Side-chain preferences of an antibody Fv modelled against the KH-like domain of Der

The target was the KH-like domain of Der, a GTPase involved in bacterial ribosome assembly, from Porphyromonas gingivalis. The site comprised a helical face bearing acidic and nonpolar side chains, together with a neighbouring strand and loops rich in lysine and tyrosine.

Target sequence: TRIPTHKLNEVMLPIIEATPPPATKGKYIKIKYVMQLPTAVPSFAFFANLPQWVKEPYKRFLENQIRAHWDFCGTPINIFIREK

Starting antibody Fv: VH: QVQLQESGPGLVKPSQTLSLTCSFSGFPYPISHLAFGWIRQPSGKGLEWLAHITRDDTKHYNPSLKSRLTISKDTSKNQVSLKITSVTAADTAVYFCAHIRESQFALVYWGQGTLVTVSS VL: DIQMTQSTSSLSASVGDRVTITCRASQSIDGDLNWYQQKPGKAVKLLIYYTGFLQSGVPSRFSGSGSGTDYTLTISSLQQEDFATYFCQQGEGLPFTFGQGTKLEIK

Folding the sequences together gives this model.
Amino acid sequence: TRIPTHKLNEVMLPIIEATPPPATKGKYIKIKYVMQLPTAVPSFAFFANLPQWVKEPYKRFLENQIRAHWDFCGTPINIFIREK
Amino acid sequence: QVQLQESGPGLVKPSQTLSLTCSFSGFPYPISHLAFGWIRQPSGKGLEWLAHITRDDTKHYNPSLKSRLTISKDTSKNQVSLKITSVTAADTAVYFCAHIRESQFALVYWGQGTLVTVSS
Amino acid sequence: DIQMTQSTSSLSASVGDRVTITCRASQSIDGDLNWYQQKPGKAVKLLIYYTGFLQSGVPSRFSGSGSGTDYTLTISSLQQEDFATYFCQQGEGLPFTFGQGTKLEIK
């Protein structure tokens, strides 16, 4: 399943706004946008100012939200946090 | 479904305090989790950011208006307010409130604006 | 402060035309550039955020591009409803600043 970038952001950005990544060492992590990568395994890149501070529990939250809105039927999903 | 509505006095005399209120409806989350700001536009002119209040209640003000501005968020009334002290004719403008998505500092949803005229 | 310049204040075009509106920042804003549409009597509408991402509900004929200091908004085939004033805005640093606007008028 390929999700258009505009739909992906339409759904995910408000979710992230309401439940942002925890602040780490006094720094606020800002996730600017997301896109699906052109890979065989569904893979999503979230572009952020401080990608190293987005920890595994939050990545799982993002994955869970994607699965809540699109059917991946037990397929593995990769979540990448990249610098922007 | 998201709606923002500005409310203001219409006419204010010079040296008085201008008070504006923005009321919200249709947001899927409480406004205590959201950021909002105020923008103004004098007739036939460009847009000027005035202030915004973040989701954790940090307040940011345009330094060109210095300490004349006060922004506040009242979650119990579902409102955000702006006060401008010591107004002059230069403060005559249409005033907009807007929802800010802090990650891009994008003004996602705007009100329709309310005209405030400063005149004797 | 970061100054945003839209060098064209008014642009005339016909329905069906491809229209490009430009915006220049006084320093690099690293893609933190948003575009808005303003029509008289209506709420301002976000079109494009972070250079080229389309806001929900905005027609695909709108696109944005750019980097560093130079950014563009493109309407690939102008429609009657697109006659409006267009503003860019940088989100890189406070104070947030807008371009002066480009009014798109029917030829």
């Amino acid at each position: 399943t390929r999700i258009p970038t505009h739909k992906l952001n339409e759904v995910m950005l408000p979710i992230i706004e309401a439940t942002p990544p925890p602040a780490t060492k006094g720094k606020y992590i800002k996730i600017k946008y997301v896109m699906q990568l052109p890979t065989a395994v569904p893979s999503f890149a979230f572009f952020a100012n401080l990608p190293q501070w987005v920890k595994e529990p939050y990545k799982r939250f993002l994955e869970n939200q994607i699965r809540a809105h699109w059917d991946f039927c037990g397929t593995p999903i990769n979540i990448f946090i990249r610098e922007k | 479904q998201v709606q923002l509505q500005e409310s203001g006095p219409g006419l204010v005399k010079p040296s008085q305090t201008l008070s504006l209120t923005c009321s919200f409806s249709g947001f899927p989350y409480p406004i205590s989790h959201l950021a909002f700001g105020w923008i103004r536009q004098p007739s036939g002119k460009g847009l000027e950011w005035l202030a915004h209040i973040t989701r954790d209640d940090t307040k940011h003000y345009n330094p060109s208006l210095k300490s004349r501005l006060t922004i506040s968020k009242d979650t119990s009334k579902n409102q955000v307010s702006l006060k401008i002290t010591s107004v002059t004719a230069a403060d005559t403008a249409v005033y907009f409130c807007a929802h800010i998505r802090e990650s891009q500092f994008a003004l996602v949803y705007w009100g329709q604006g309310t005209l405030v005229t400063v005149s004797s | 402060d970061i100054q945003m310049t839209q060098s064209t204040s008014s642009l005339s075009a016909s329905v069906g035309d491809r229209v490009t509106i430009t915006c220049r920042a006084s320093q690099s804003i690293d893609g933190d550039l948003n575009w808005y549409q303003q029509k008289p009597g209506k709420a301002v509408k976000l079109l494009i955020y972070y250079t080229g991402f389309l806001q929900s509900g905005v027609p695909s004929r709108f696109s944005g591009s750019g980097s560093g200091t130079d950014y563009t908004l493109t309407i690939s085939s102008l429609q009657q409803e697109d006659f409006a004033t267009y503003f860019c805005q940088q989100g890189e640093g406070l104070p947030f600043t807008f371009g002066q606007g480009t009014k798109l008028e029917i030829k």

Antibody residues are marked HC (heavy chain) or LC (light chain), and numbering runs sequentially along each chain. All structures and binding effects described here were computed, and only experiments could confirm them. Each candidate was made from the best design so far and compared with it.

The first candidate, HC Y29V/R55V, had much lower predicted affinity than the starting design. HC Tyr29 in CDR-H1 had rested against target Ala18, and HC Arg55 in CDR-H2 against target Pro20. Valine may have been too short to reach these partners, although no reliable complex was obtained.

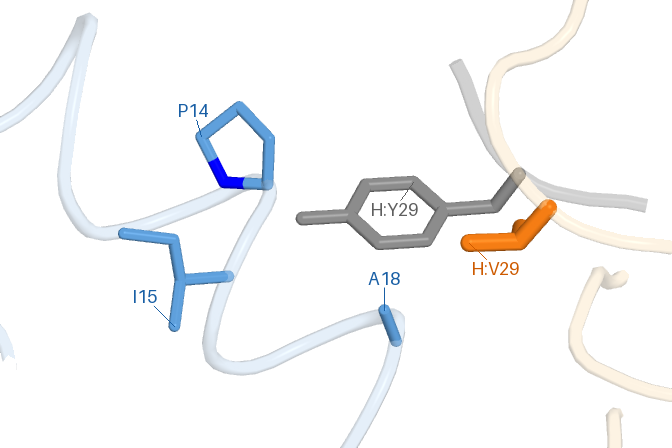
HC Y29V near target Pro14, Ile15 and Ala18, with the old side chain gray, the new one orange and target residues blue. Each close-up shows one of several predicted models, with close polar atoms joined by dashes; the text goes by what most predictions agree on, which may be fewer bonds.

With HC E102D and LC Y49I, computed binding went down. HC Glu102 in CDR-H3 had only grazed target Lys30, whereas the framework residue LC Tyr49 had lain against target Leu13. Losing aromatic cover for that leucine was a plausible cause, but the new contacts were uncertain and neither substitution was tested alone.

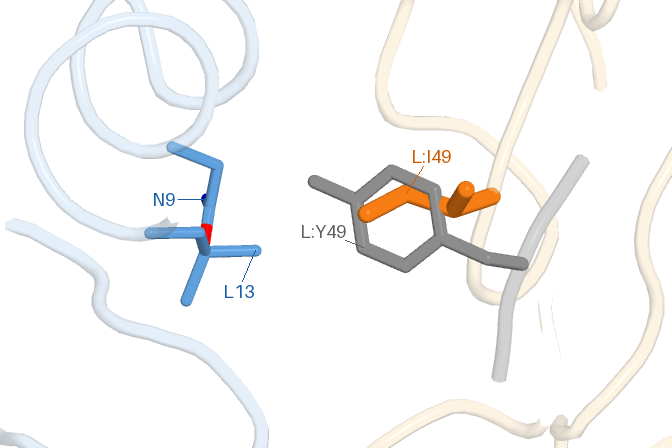
LC Y49I beside target Asn9 and Leu13.

LC F53H left predicted binding essentially unchanged and was not retained. In CDR-L2, LC Phe53 had contacted target Thr5 and Tyr33, while histidine kept only the Tyr33 contact. A smaller, more polar ring apparently sufficed.

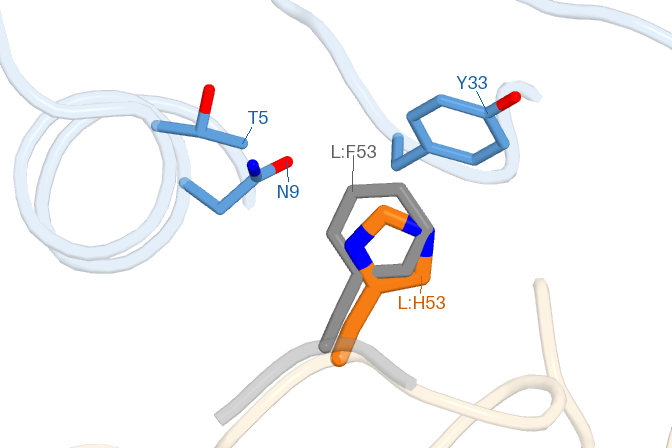
LC F53H with target Thr5, Asn9 and Tyr33.

Combining HC R55I with LC Y50I/S56F was predicted to weaken binding. Previously, HC Arg55 had met target Pro20, LC Tyr50 had nestled against target Lys32, Tyr33 and Lys84, and LC Ser56 had hydrogen-bonded to target Glu10. Phenylalanine could not supply that hydrogen bond, but without a dependable structure the loss could not be traced to one substitution.

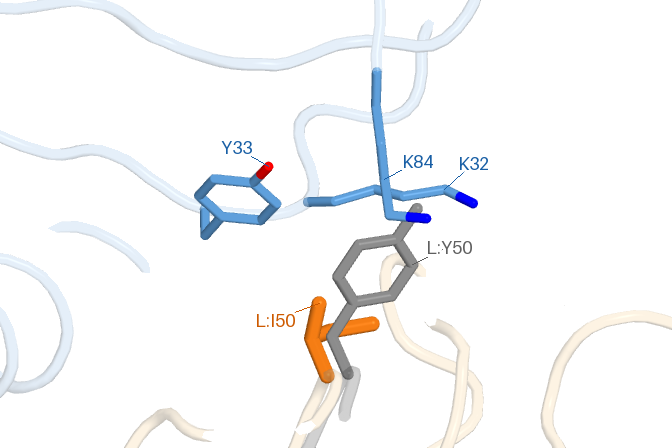
LC Y50I among target Lys32, Tyr33 and Lys84.

For HC H33V/T58K, predicted affinity rose. HC His33 in CDR-H1 had merely brushed target Glu17 and Ala18, whereas valine packed against Ala18, a suitable partner for a small nonpolar group. HC Thr58 in CDR-H2 had lacked a stable contact, but the longer lysine hydrogen-bonded to target Tyr28. HC Tyr29 also gained contact with target Pro14. Either substitution could have been responsible, and both were carried forward.

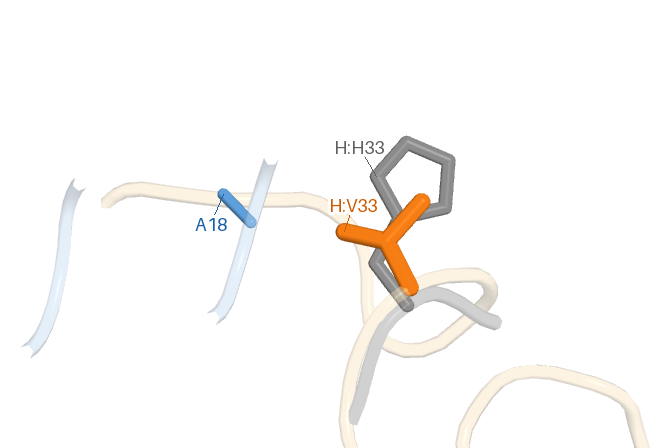
HC H33V next to target Ala18.

Introducing HC Y29R and LC G52D into that design sharply reduced predicted binding. HC Tyr29 had covered target Pro14 and Ala18, while LC Gly52 had made no lasting contact. The candidate could not be placed reliably. A charged arginine probably suited the nonpolar patch poorly, though replacing glycine might also have strained CDR-L2.

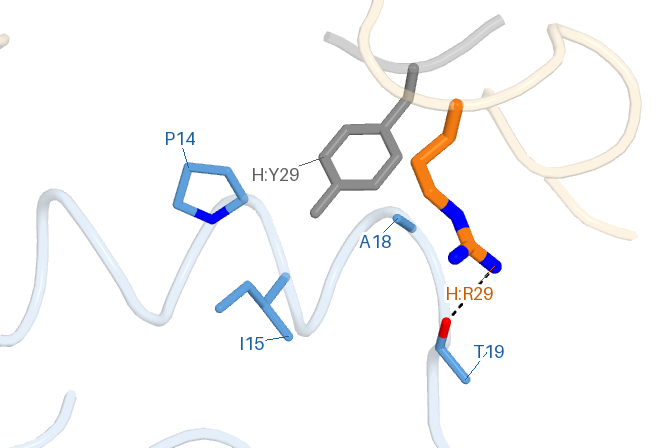
HC Y29R near target Pro14, Ile15, Ala18 and Thr19.

HC S103E with LC Y50W gave far lower predicted affinity. HC Ser103 had hydrogen-bonded to the backbone of target Ile31, and LC Tyr50 had fitted against target Lys32, Tyr33 and Lys84. Both replacements were larger, suggesting crowding along the strand, although their positions remained unresolved.

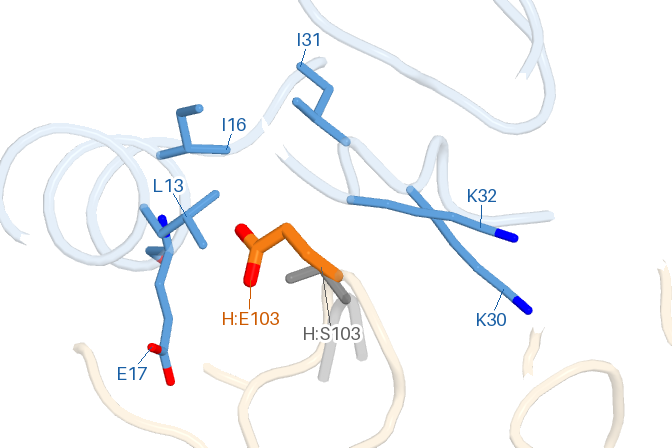
HC S103E amid target Leu13, Ile16, Glu17, Lys30, Ile31 and Lys32.

After HC R55V/F105W, computed binding went down steeply. In the best design so far, HC Arg55 both touched target Pro20 and hydrogen-bonded to the backbone of target Glu17 and Ala18, while HC Phe105 scarcely reached target Lys30. No trustworthy arrangement emerged. A valine side chain could not make those hydrogen bonds, and the bulk of tryptophan may have added to the cost.

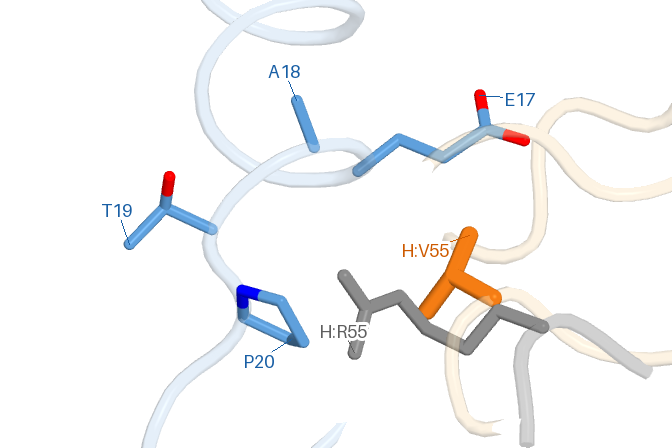
HC R55V alongside target Glu17, Ala18, Thr19 and Pro20.

The single substitution HC H99Y was predicted to weaken binding greatly. HC His99, at the base of CDR-H3, had packed against target Glu17 and hydrogen-bonded to it. The new geometry was uncertain, but the longer tyrosine presumably could not present its donor group in the same space.

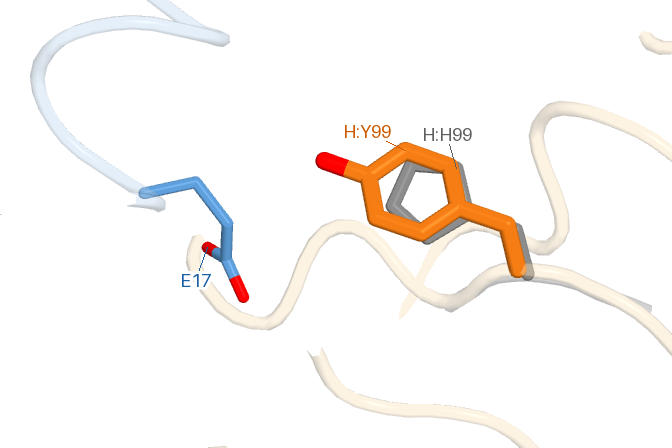
HC H99Y beside target Glu17.

With HC R101H/S103R, predicted affinity fell a long way. HC Arg101 had leaned on target Leu13, and HC Ser103 had bonded to the backbone of target Ile31. Shortening one side chain and lengthening the other may have spoiled the fit of CDR-H3, though no convincing complex was available to show this.

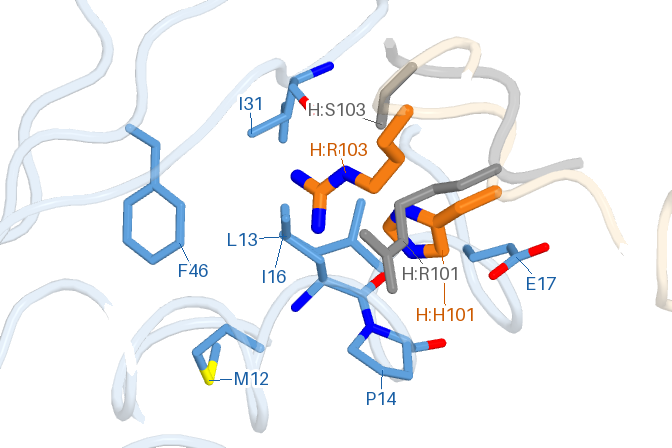
HC R101H/S103R laid onto the earlier design's pose, near target residues including Leu13, Glu17 and Ile31.

HC F105N greatly improved predicted binding and was carried forward. Asparagine, like phenylalanine before it, made only glancing contact with target Lys30, so the local contacts did not explain the gain. Nearby, however, HC Arg101 acquired a salt bridge to target Glu17. A smaller polar residue may have let the loop settle more favorably.

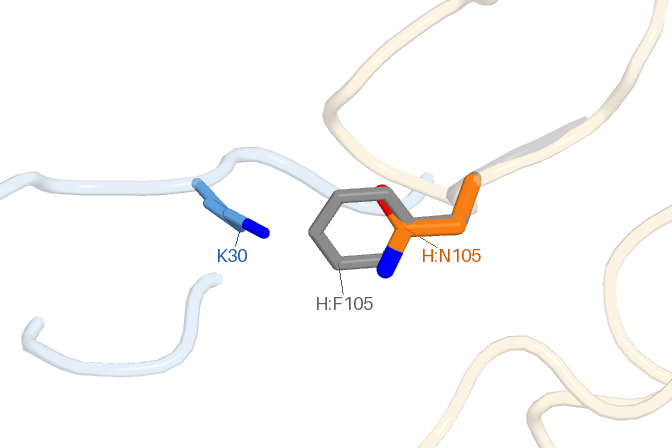
HC F105N next to target Lys30.

On adding HC Y29F/E102M/N105D, computed binding went up, giving a new best design so far. HC Phe29 preserved the packing against target Pro14 and Ala18. HC Glu102 had formed a backbone hydrogen bond to target Lys30, which methionine only skimmed, but HC Asp105 now made a salt bridge to that lysine. Elsewhere, HC Ser103 gained a backbone hydrogen bond to target Lys32 and LC Asp32 a salt bridge to target Lys84, while HC Arg101 lost its bridge to target Glu17. Charge pairing with the lysines was a likely contributor, though no substitution was isolated.

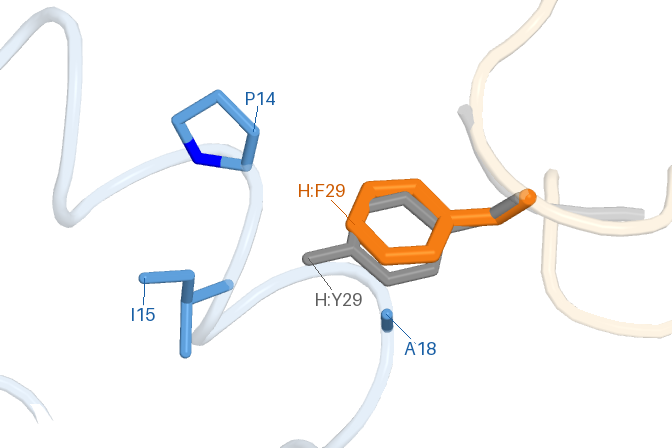
HC Y29F near target Pro14, Ile15 and Ala18.

The candidate bearing HC D56I and LC F53V had lower predicted affinity. Isoleucine gave up the hydrogen bond from HC Asp56 to target Tyr28, and LC Val53 kept contact with target Tyr33 but not Thr5. These losses apparently outweighed a restored bridge from HC Arg101 to target Glu17 and new packing of HC Ser103 against target Lys30.

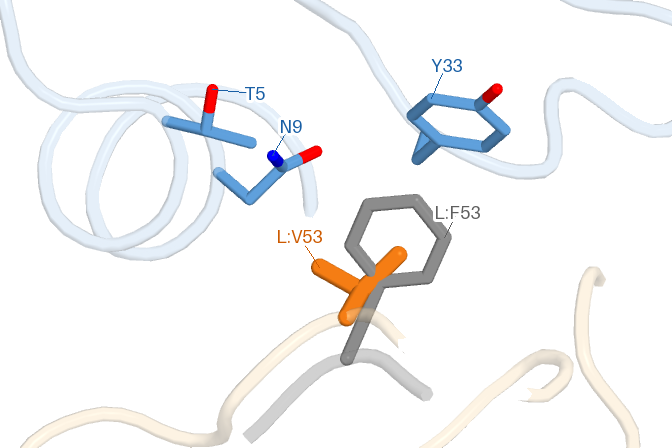
LC F53V with target Thr5, Asn9 and Tyr33.

HC F29Y/S103G was predicted to strengthen binding, and both substitutions were kept. HC Tyr29 met the same partners as phenylalanine had. HC Gly103 lost the serine's bond to target Ile31 but retained the backbone hydrogen bond to target Lys32. Meanwhile, HC His99 packed against target Glu17, and HC Arg101 reached target Pro14 and regained its salt bridge to Glu17. Removing a side chain may have allowed CDR-H3 to sit closer.

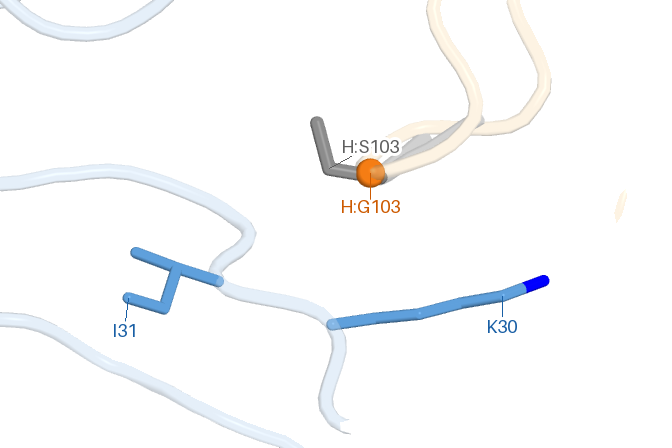
HC S103G beside target Lys30 and Ile31.

With HC Y29F/M102I, predicted affinity stayed about level, and the pair was not adopted. Either ring at HC position 29 covered target Pro14 and Ala18, and isoleucine was as marginal to target Lys30 as methionine. This hinted that the preceding gain owed more to glycine than to tyrosine.

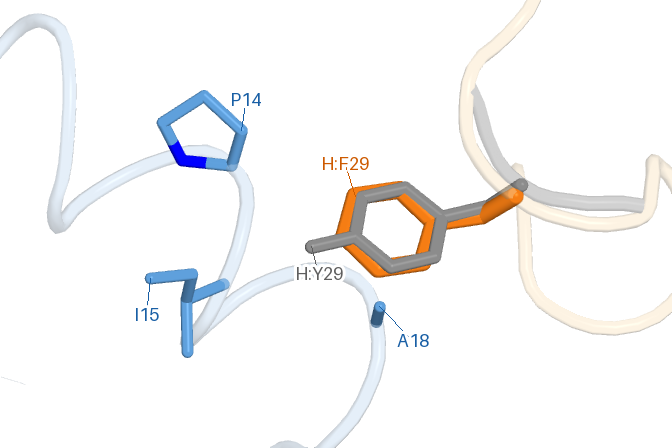
HC Y29F shown with target Pro14, Ile15 and Ala18.

HC Q104A together with LC F53L strongly reduced predicted binding. HC Gln104 had hydrogen-bonded to the backbone of target Ile31 and Lys32 and packed against the latter, which alanine hardly reached. Target Lys32 also lost its hydrogen bond with HC Gly103 and its salt bridge with LC Asp32. Since LC Leu53 maintained contact with target Thr5 and Tyr33, the missing glutamine was the likelier cause.

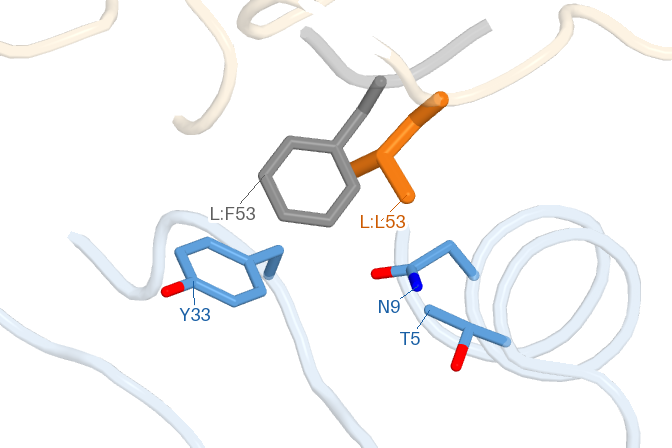
LC F53L near target Thr5, Asn9 and Tyr33.

For HC Q104L/D105L, predicted affinity fell sharply. HC Leu104 still lay against target Lys32 but lacked the amide that had bonded to the target backbone. HC Leu105 lost the aspartate's salt bridge to target Lys30 and found no steady partner. The links from HC Gly103 to target Lys32 and LC Asp32 to target Lys84 also disappeared. Nonpolar packing seemed unable to replace this polar network.

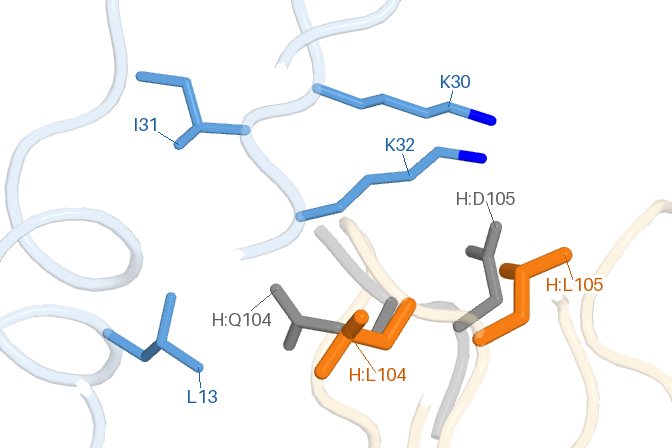
HC Q104L/D105L among target Leu13, Lys30, Ile31 and Lys32.

When HC L34D was paired with LC F53Y, computed binding went down by a wide margin. HC Leu34 had rested against target Glu17, and LC Phe53 against target Thr5 and Tyr33. The new contacts could not be established. Repulsion between aspartate and target Glu17 was plausible, though the added tyrosine hydroxyl could also have interfered.

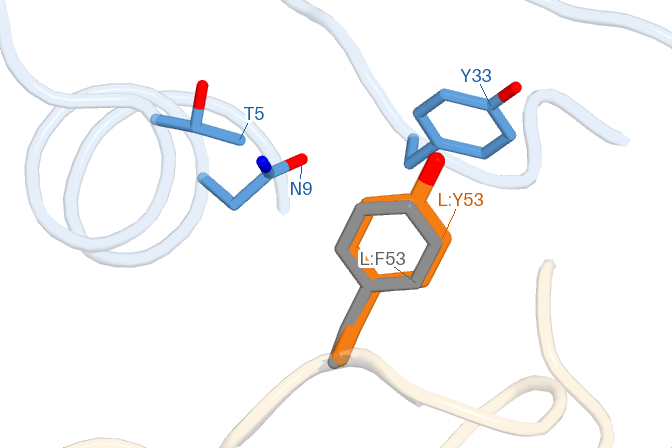
LC F53Y laid onto the earlier design's pose, with target Thr5, Asn9 and Tyr33.

The best design overall was the one produced by HC F29Y/S103G. It differed from the start by HC H33V/T58K/E102M/S103G/F105D, had a confidently modelled interface and was far higher in predicted affinity.

Final sequence: VH: QVQLQESGPGLVKPSQTLSLTCSFSGFPYPISVLAFGWIRQPSGKGLEWLAHITRDDKKHYNPSLKSRLTISKDTSKNQVSLKITSVTAADTAVYFCAHIRMGQDALVYWGQGTLVTVSS VL: DIQMTQSTSSLSASVGDRVTITCRASQSIDGDLNWYQQKPGKAVKLLIYYTGFLQSGVPSRFSGSGSGTDYTLTISSLQQEDFATYFCQQGEGLPFTFGQGTKLEIK

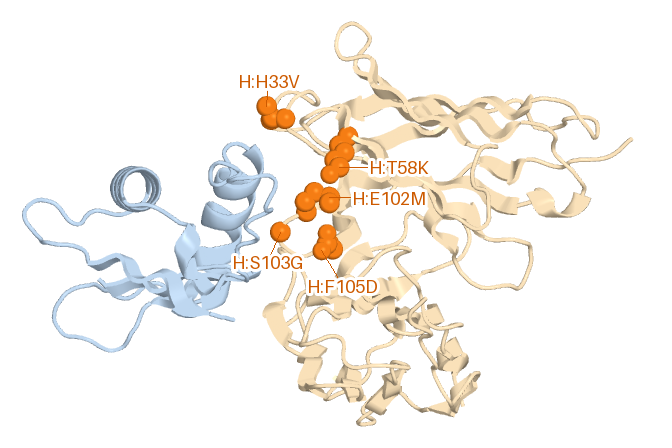
The whole final complex, with the target pale blue, the binder pale orange and side chains that differ from the start as orange spheres.

Taken together, the predictions favored a CDR-H3 that spanned helix and strand with matched polar groups. HC His99 and Arg101 engaged target Glu17, HC Gly103 and Gln104 hydrogen-bonded along target Ile31 and Lys32, and HC Asp105 paired with target Lys30. Along the helix, they favored an aromatic ring at HC position 29 and nonpolar HC Val33 and Leu34, with HC Arg55 reaching the backbone at its end. The hydrogen bonds from HC Asp56 and Lys58 to target Tyr28 did not persist among the final contacts.

On the light chain, acidic LC Asp30 and Asp32 met target lysines, LC Tyr49 and Tyr50 supplied aromatic packing, and LC Ser56 bonded to target Glu10. HC position 102 and LC position 53 tolerated some variation. The predictions disfavored tyrosine at HC position 99. Less certainly, because the substitutions came in combination, they also argued against bulk at HC position 103, large nonpolar groups at HC position 105, an acid beside target Glu17, and removal of HC Arg55, HC Gln104 or the ring at HC position 29.